Substitutions in an antibody Fv against Arabidopsis GNAT10

Our target is the chloroplastic GCN5-related N-acetyltransferase 10 (GNAT10) of Arabidopsis thaliana.

Target sequence: CASTESLTSLTQNNAAEIELKYLVSQHGWDVRRLNRDDEDEIRRVSLVQAEAFHIPLALFDDFFFMFFQAEVLSALLYKLKNSPPDRYACLVAEQTSETETLSSSSVVGVVDVTAQTESSVLRYFPGVEEYLYVSGLAVSKSQRRKKMASTLLKACDVLCYLWGFKLLALRAYEDDAAARNLYSNAGYSVVETDPLWTSTWIGRKRRVLMSKRFS

Starting Fv, numbered sequentially along each chain: VH: EVQLVESGGGLVQPGGSLRLSCAASGFTFSDYTIHWVRQAPGKGLEWVADIDPDSGYTYYADSVKGRFTISADTSKNTAYLQMNSLRAEDTAVYYCARELDLPEAFDIWGQGTLVTVSS VL: DIQMTQSPSSLSASVGDRVTITCRASDTITVWLNWYQQKPGKAPKLLISGASSLQSGVPSRFSGSRSGTDFTLTISSLQPEDFATYYCQQSWDTPFTFGQGTKVEIK

Computed backbone of the complex, before any changes:
């Protein structure tokens, strides 16, 4: 049975050593940072993200999907190239293996974590100067299995502790009850809903700001 | 109606064996992790074992490792706890419980089945 | 294994009282903690998950909070049906361990 290292043990270890190992290993899932030197893995991650967030079109869908995936890949490459390693991480989930060979084809879930200082969030948290923003949680449809989302979200908690942040934040659409329930069940609480007037311009898609505090 | 029903409890001598069953209905059995949690008379809850019926992955509390075996039959929507080399301290009400992937909490419990180990 | 220590082990209270139950983890579990209610002769019932997320159908008088490794279940105005034993349980790492329980009794 694979086990997760305690947070106390992780904070006592060398930070560089933690960045080279799995952040969470539970129930057959291993979560680690994306290997930025593995081009095939980067492409696989972009595919998982694109498949999760693509809105299928009735006509020419294959054509538009290719452009959407290219846009997702470009954004991922930009973040990997331009972000310090202690302020951005793309976390990937893969099935536990007896070998240490990391294969880009084994990645089945992803989530992005980014350090931010946006005033739209910080105004609700006096004394907090920066936070980690969680975005892009996606799980491959062909490989969905129990504990994938929870393991990815626990890995976000681990990074929050390792990088010394006290606050995780994310946004979910107000009308997406499944997403709101998912994050609420992982310990995130609603902080603020977008003002009603913001929904009139972009087709009534209001978002809620959700947060999880560690202190 | 989502339901878990335990059966197979009873009186057994120390060193004996007993097999508990947990029959599930009203949900897709293979989608959830099934747990056994026990409660000795007048005492608190103690986690015993779990199984993912889909993958076959199992885990056991140290107090029962090597003596208890959890298994599942997805064609019958039933989990089992085979208890061997029973001891007096295994006397308890045994509950089966369903775990939600998120929030990793036990949302559905059975009514429990009593196991008494005494001479 | 992560040990969960509840306090108090029992308490007596009157209907309408504010009741606070505390649970301490032996290691950092972030927010992965659940609260259960158990009435005599019955199976436990999930009240709160993720330290503070109230389960569907659970009255709003129940709330959960966290400070470090200390977790608190609060009943803002105790009702007759709330006399029961309450358990915390961590879901950070296997084995998912329980606190020893807190019995809430009529004064």
């Amino acid at each position: 049975c694979a086990s997760t290292e305690s947070l106390t043990s992780l904070t006592q270890n060398n930070a560089a050593e933690i960045e080279l190992k799995y952040l969470v290993s539970q129930h057959g899932w291993d979560v680690r940072r994306l290997n930025r030197d593995d081009e095939d893995e980067i492409r696989r991650v972009s595919l998982v993200q694109a498949e999760a967030f693509h809105i299928p079109l009735a006509l020419f869908d294959d054509f538009f999907f290719m452009f959407f995936q290219a846009e997702v890949l470009s954004a991922l490459l930009y973040k990997l190239k331009n972000s310090p390693p202690d302020r951005y991480a793309c976390l990937v989930a893969e099935q536990t293996s007896e070998t240490e060979t990391l294969s880009s084809s084994s990645v089945v879930g992803v989530v992005d974590v980014t350090a931010q200082t946006e005033s739209s969030v910080l105004r609700y948290f006096p004394g907090v100067e920066e936070y980690l923003y969680v975005s892009g949680l996606a799980v491959s449809k062909s490989q969905r299995r129990k504990k994938m989302a929870s393991t990815l979200l626990k890995a976000c908690d681990v990074l929050c502790y390792l990088w010394g942040f006290k606050l995780l934040a994310l946004r979910a659409y107000e009308d997406d009850a499944a997403a709101r329930n998912l994050y609420s069940n992982a310990g995130y609480s609603v902080v603020e809903t977008d003002p009603l007037w913001t929904s009139t311009w972009i087709g009534r898609k209001r978002r809620v700001l959700m947060s999880k505090r560690f202190s | 109606e989502v339901q878990l029903v335990e059966s197979g409890g009873g009186l057994v001598q120390p060193g004996g064996s007993l097999r508990l069953s947990c029959a599930a209905s009203g949900f897709t059995f293979s989608d959830y992790t099934i747990h056994w949690v026990r409660q000795a008379p007048g005492k608190g809850l103690e986690w015993v074992a779990d199984i993912d019926p889909d993958s076959g992955y199992t885990y056991y509390a140290d107090s029962v490792k090597g003596r208890f075996t959890i298994s599942a039959d997805t064609s019958k929507n039933t989990a089992y706890l085979q208890m061997n080399s029973l001891r007096a301290e295994d006397t308890a009400v045994y509950y089966c419980a369903r775990e939600l992937d998120l929030p990793e909490a036990f949302d559905i419990w059975g009514q429990g089945t009593l196991v008494t180990v005494s001479s | 294994d992560i040990q969960m220590t509840q306090s108090p082990s029992s308490l007596s209270a009157s209907v309408g009282d504010r009741v606070t139950i505390t649970c301490r983890a032996s290691d950092t579990i972030t927010v992965w903690l659940n609260w259960y209610q158990q009435k005599p002769g019955k199976a436990p019932k999930l009240l709160i998950s993720g330290a503070s997320s109230l389960q569907s159908g659970v009255p709003s008088r129940f709330s959960g909070s966290r400070s470090g490794t200390d977790f608190t279940l609060t009943i803002s105005s105790l009702q007759p049906e709330d006399f029961a034993t309450y358990y915390c349980q961590q879901s950070w790492d296997t084995p998912f361990t329980f606190g020893q329980g807190t019995k809430v009794e009529i004064k």

Every structure and binding outcome here is a computational prediction, and none has been measured.

We begin with VL p.Thr30Asn, which is predicted to diminish binding sharply. In CDR-L1, Thr30 hydrogen-bonds to target Asp157 and rests against target Leu7 and Phe214. With asparagine, the Fv cannot be placed reliably, so there are no new contacts to explain the drop. The starting design remains the running best.

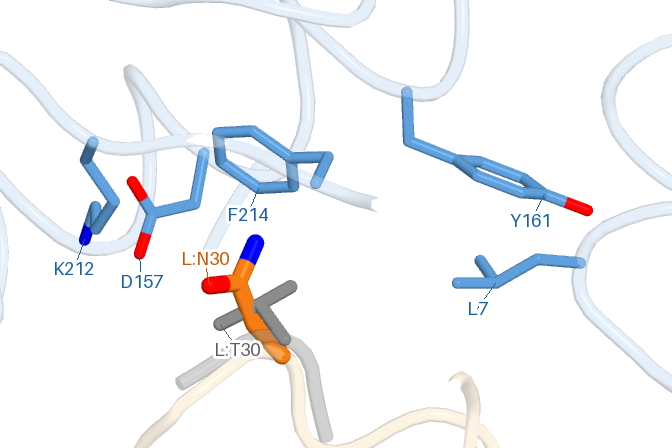
VL p.Thr30Asn near target Leu7, Asp157 and Phe214, with the old side chain gray, the new one orange and target residues blue. Throughout, dashed lines are the polar contacts of just the one model drawn; some don't hold up in repeat predictions, and the text doesn't count them.

At the same position, VL p.Thr30Tyr performs about level with the start in silico. The ring lies against target Asp157, Val158, Tyr161 and Phe214, but the hydrogen bond goes, as do contacts from nearby VL Asp27 and Thr28. Gains and losses may cancel, and we keep threonine.

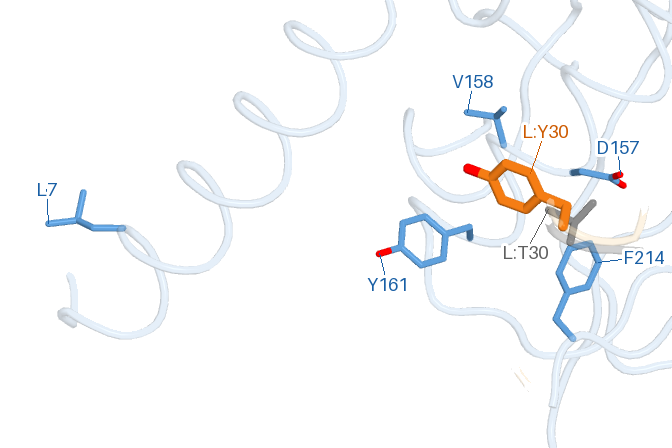
VL p.Thr30Tyr with target Asp157, Val158, Tyr161 and Phe214.

In CDR-H3, VH p.Pro103Tyr underperforms badly in silico. The proline touches target Asn185, while the tyrosine candidate yields no trustworthy complex. Perhaps the loop needs proline's rigidity, or has no room for a large ring. Proline stays.

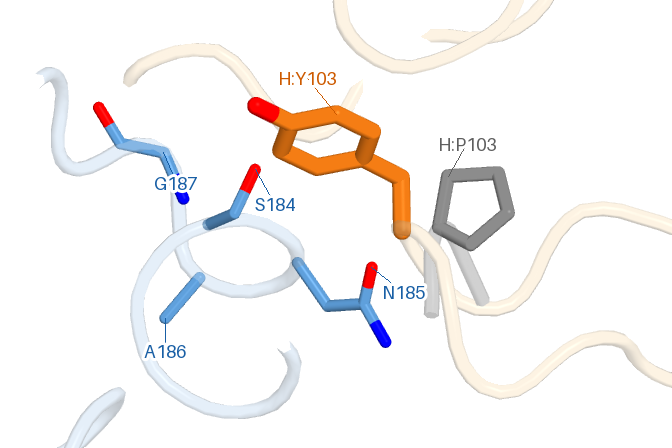
VH p.Pro103Tyr near target Ser184 through Gly187, with the old binder laid onto the new pose.

Next comes VL p.Thr30Ser, which is predicted to boost binding. Serine keeps the hydrogen bond to target Asp157 and trades the Leu7 and Phe214 contacts for target Tyr161, which it also bonds through its backbone. Shedding a methyl group may let the loop settle differently, though VL Arg66 loses a hydrogen bond to target Phe214. This candidate becomes the running best.

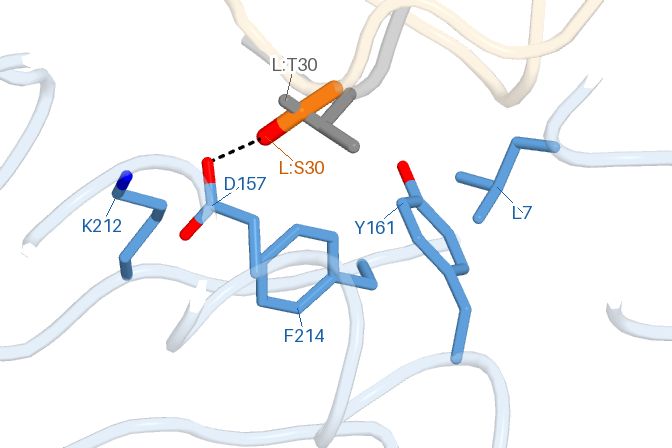
VL p.Thr30Ser among target Leu7, Asp157, Tyr161 and Phe214.

On that background, VH p.Leu102Tyr with VL p.Val31Asn greatly diminishes predicted binding. VH Leu102 fits against target Ser150 and Leu182, and VL Val31 against target Lys212. Both aliphatic side chains give way to larger, more polar ones, and no dependable pose emerges. We cannot assign the loss to either, and neither is kept.

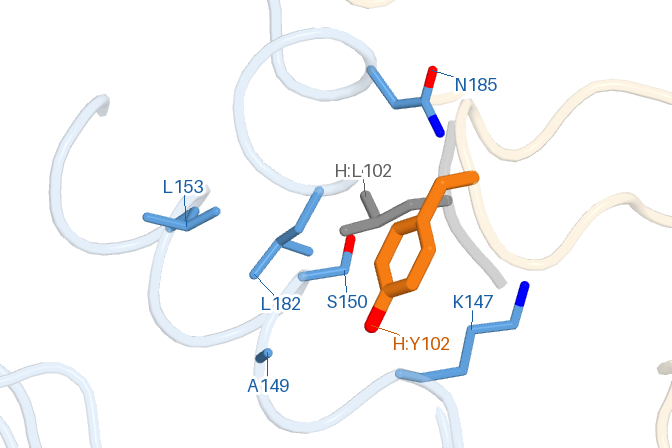
VH p.Leu102Tyr beside target Ser150, Leu153, Leu182 and Asn185.

Pairing VL p.Asp27Gln with VL p.Val31Thr outperforms the running best by a wide margin in silico. Threonine is shaped like valine but carries a hydroxyl. It stays against target Lys212 and adds hydrogen bonds to that lysine and the target Ala186 backbone. VL position 27 gives up a hydrogen bond to target Ser6 and only grazes Ser3, while VH Glu104 gains a bond to target His27. The contacts point to VL Thr31, but its effect is not isolated. Both substitutions carry forward.

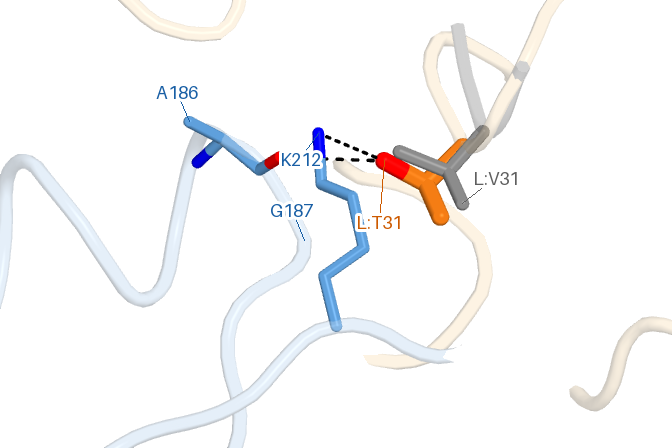
VL p.Val31Thr with target Ala186, Gly187 and Lys212.

Now take VL p.Gln27Asp with VL p.Trp32Thr: predicted binding falls steeply. In CDR-L1, Trp32 covers target Ser150, Lys154 and Ala186 and hydrogen-bonds to Asp157. Threonine has nothing like that reach, and the candidate's placement is uncertain. Since earlier designs accommodate VL Asp27, losing the tryptophan is the likelier cause. We keep neither change.

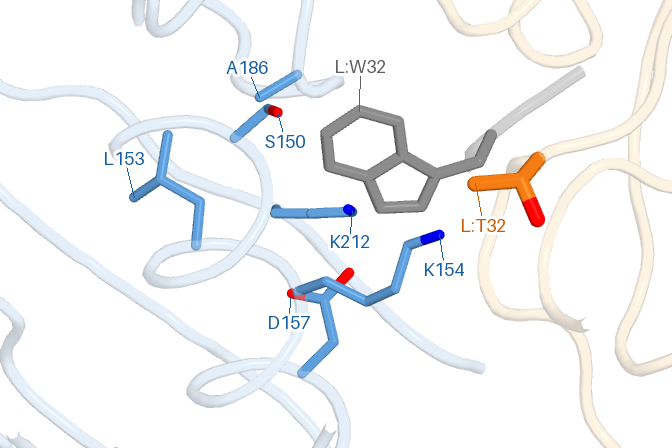
VL p.Trp32Thr facing target Ser150, Lys154, Asp157 and Ala186.

The candidate combining VL p.Trp32Ile and VL p.Trp92His underperforms severely in silico. VL Trp92, in CDR-L3, lies along target Lys154, Asp157 and Val158, on the helix that VL Trp32 also touches. Replacing both indoles probably removes too much packing surface, although there is no reliable complex to inspect. The running best stands.

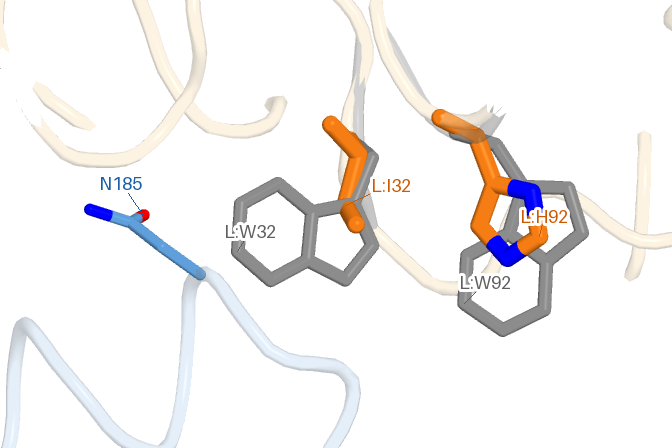
VL p.Trp32Ile and VL p.Trp92His with target Asn185, the old binder overlaid on the new pose.

With VL p.Gln27Asp and VL p.Trp32Asp, binding is again predicted to diminish greatly. No convincing pose appears, but we can reason that aspartate removes the ring and puts a negative charge where target Asp157 had a hydrogen-bond donor. This pair is set aside.

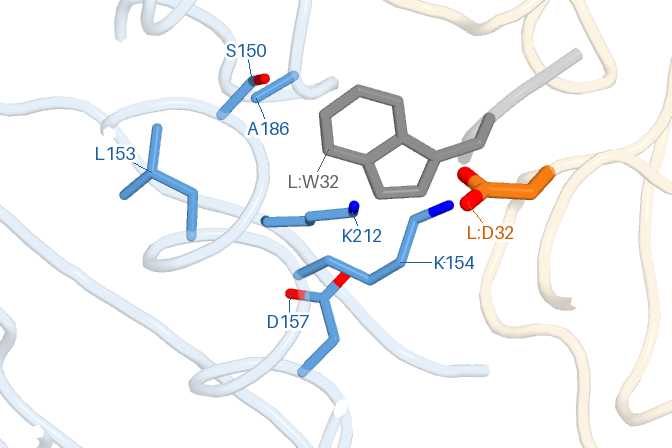
VL p.Trp32Asp near target Ser150, Lys154 and Asp157.

VL p.Gln27Asp together with VL p.Trp92Tyr also underperforms heavily in silico. Tyrosine still meets target Lys154 and Val158, but loses the Asp157 contact and the bonds from its own backbone to target Gln26 and Lys154. VL Asp27 makes no lasting contact, and CDR-H3 loosens around target Lys146 and Lys147. The smaller ring may shift the whole Fv, though the position 27 change could contribute. Both are dropped.

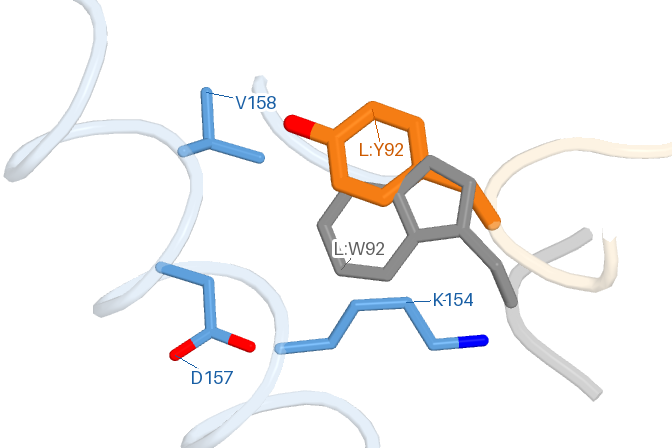
VL p.Trp92Tyr against target Lys154, Asp157 and Val158.

We turn to VL p.Gly50Asn with VL p.Phe96Tyr, a pair predicted to boost binding. In CDR-L2, glycine hardly reaches the target, whereas asparagine lies against target Asn185, Ala186 and Gly187 and hydrogen-bonds to the Asn185 backbone. In CDR-L3, tyrosine keeps the ring contact with target His27 and adds a hydrogen bond. VL Ser30 also gains a bond to target Lys212, while VL Thr31 loses its bond to target Ala186. Either substitution or both may be responsible, and both enter the running best.

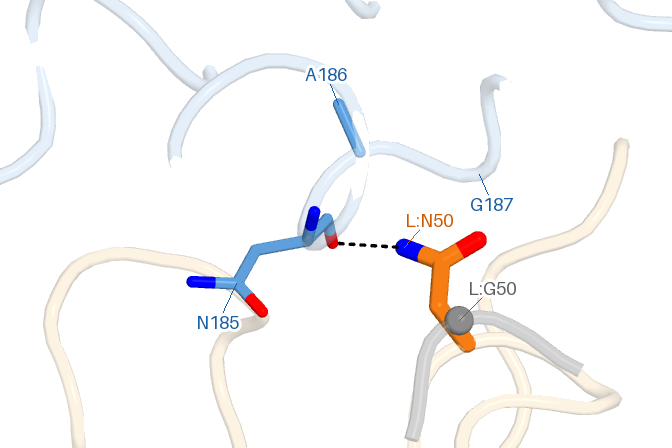
VL p.Gly50Asn alongside target Asn185, Ala186 and Gly187.

Back in CDR-H3, VH p.Glu99Tyr with VH p.Leu102Val underperforms slightly in silico. Valine preserves leucine's contacts. Tyrosine still touches target Lys147 but cannot form glutamate's salt bridge. VH Asp50 picks up a bridge to that lysine, which may explain why the cost is small. The running best is unchanged.

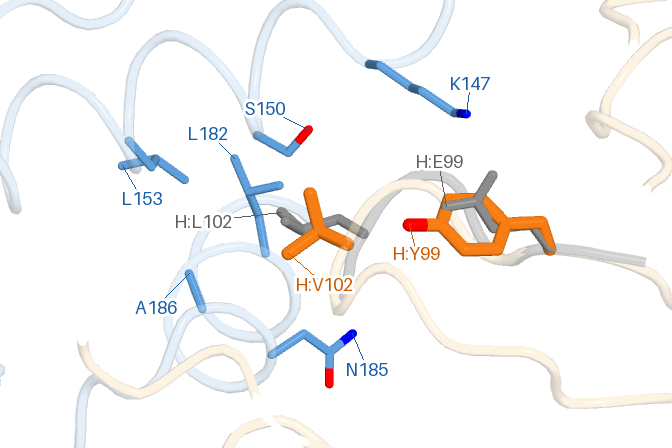
VH p.Glu99Tyr and VH p.Leu102Val with target Lys147, Ser150, Leu182 and Asn185.

On its own, VL p.Trp92Glu is predicted to diminish binding. Its backbone still bonds to target Gln26 and Lys154, but the packing against Lys154, Asp157 and Val158 disappears. That suggests the indole surface itself matters, and a carboxylate near target Asp157 may add repulsion. We retain tryptophan.

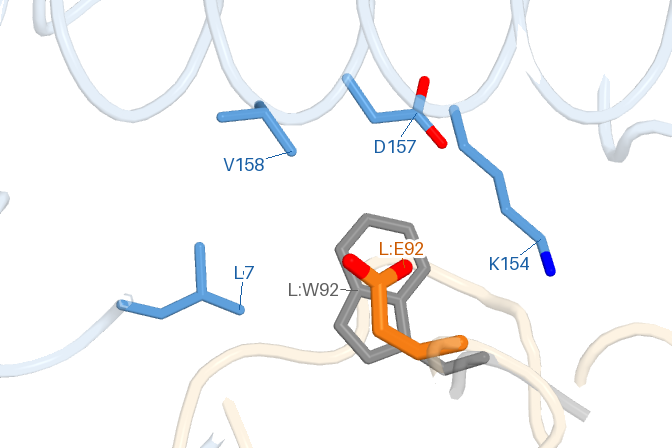
VL p.Trp92Glu beside target Lys154, Asp157 and Val158.

VL p.Ser30Tyr narrowly outperforms the running best in silico and is carried forward. It exchanges hydrogen bonds to target Asp157 and Lys212 for ring packing on Asp157, Val158, Tyr161 and Phe214, a largely hydrophobic patch. VL Asp93 gains contact with target Gln26, while VH Tyr57 leaves target His27 and Gly28. Recall that tyrosine only matches threonine in the starting design, so its small advantage seems to depend on the surrounding substitutions.

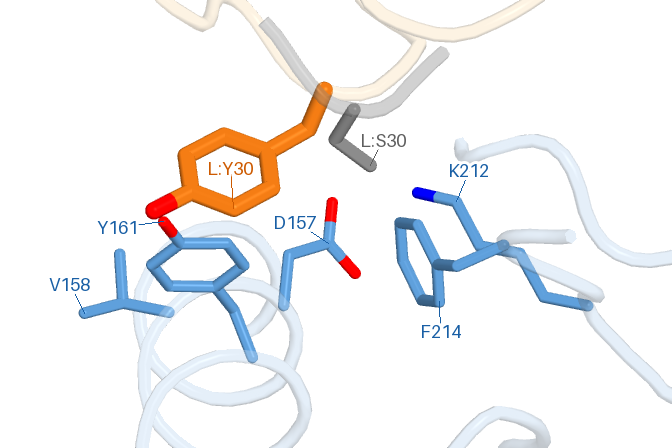
VL p.Ser30Tyr with target Asp157, Val158, Tyr161, Lys212 and Phe214.

This candidate is the best overall, far outperforming the start in silico. Its VH is unchanged, and its VL carries p.Asp27Gln, p.Thr30Tyr, p.Val31Thr, p.Gly50Asn and p.Phe96Tyr.

Final Fv: VH: EVQLVESGGGLVQPGGSLRLSCAASGFTFSDYTIHWVRQAPGKGLEWVADIDPDSGYTYYADSVKGRFTISADTSKNTAYLQMNSLRAEDTAVYYCARELDLPEAFDIWGQGTLVTVSS VL: DIQMTQSPSSLSASVGDRVTITCRASQTIYTWLNWYQQKPGKAPKLLISNASSLQSGVPSRFSGSRSGTDFTLTISSLQPEDFATYYCQQSWDTPYTFGQGTKVEIK

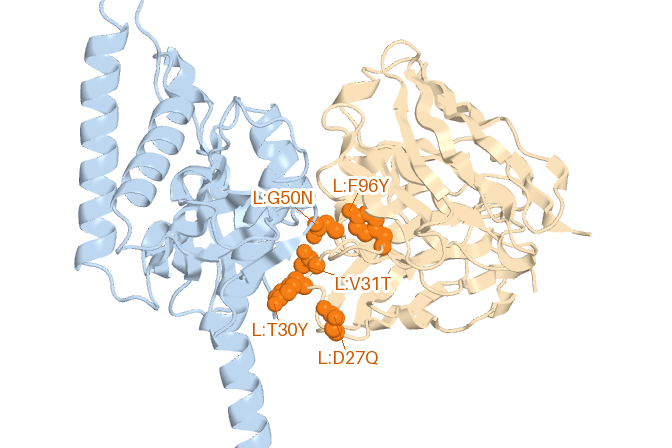
The whole final complex, target pale blue and binder pale orange, with side chains that differ from the start as orange spheres.

So what does GNAT10 want from a binder? The predictions favor tryptophans at VL 32 and 92, against the target helix bearing Lys154 and Asp157. They favor acidic VH residues opposite the target's lysines: Asp52 at Lys146, Glu99 at Lys147 and Glu104 at Lys154, although only Glu99 is varied here. In CDR-H3 they also favor proline at 103 and an aliphatic side chain at 102.

Around that core, the predictions favor serine or, in the right setting, tyrosine at VL 30. They favor compact hydrogen-bonding side chains at VL 31 and 50, with threonine and asparagine tested only alongside VL Gln27 and Tyr96, respectively. They argue against asparagine at VL 30, tyrosine at VH 103, the pairing of VH Tyr102 with VL Asn31, and smaller replacements for either interface tryptophan.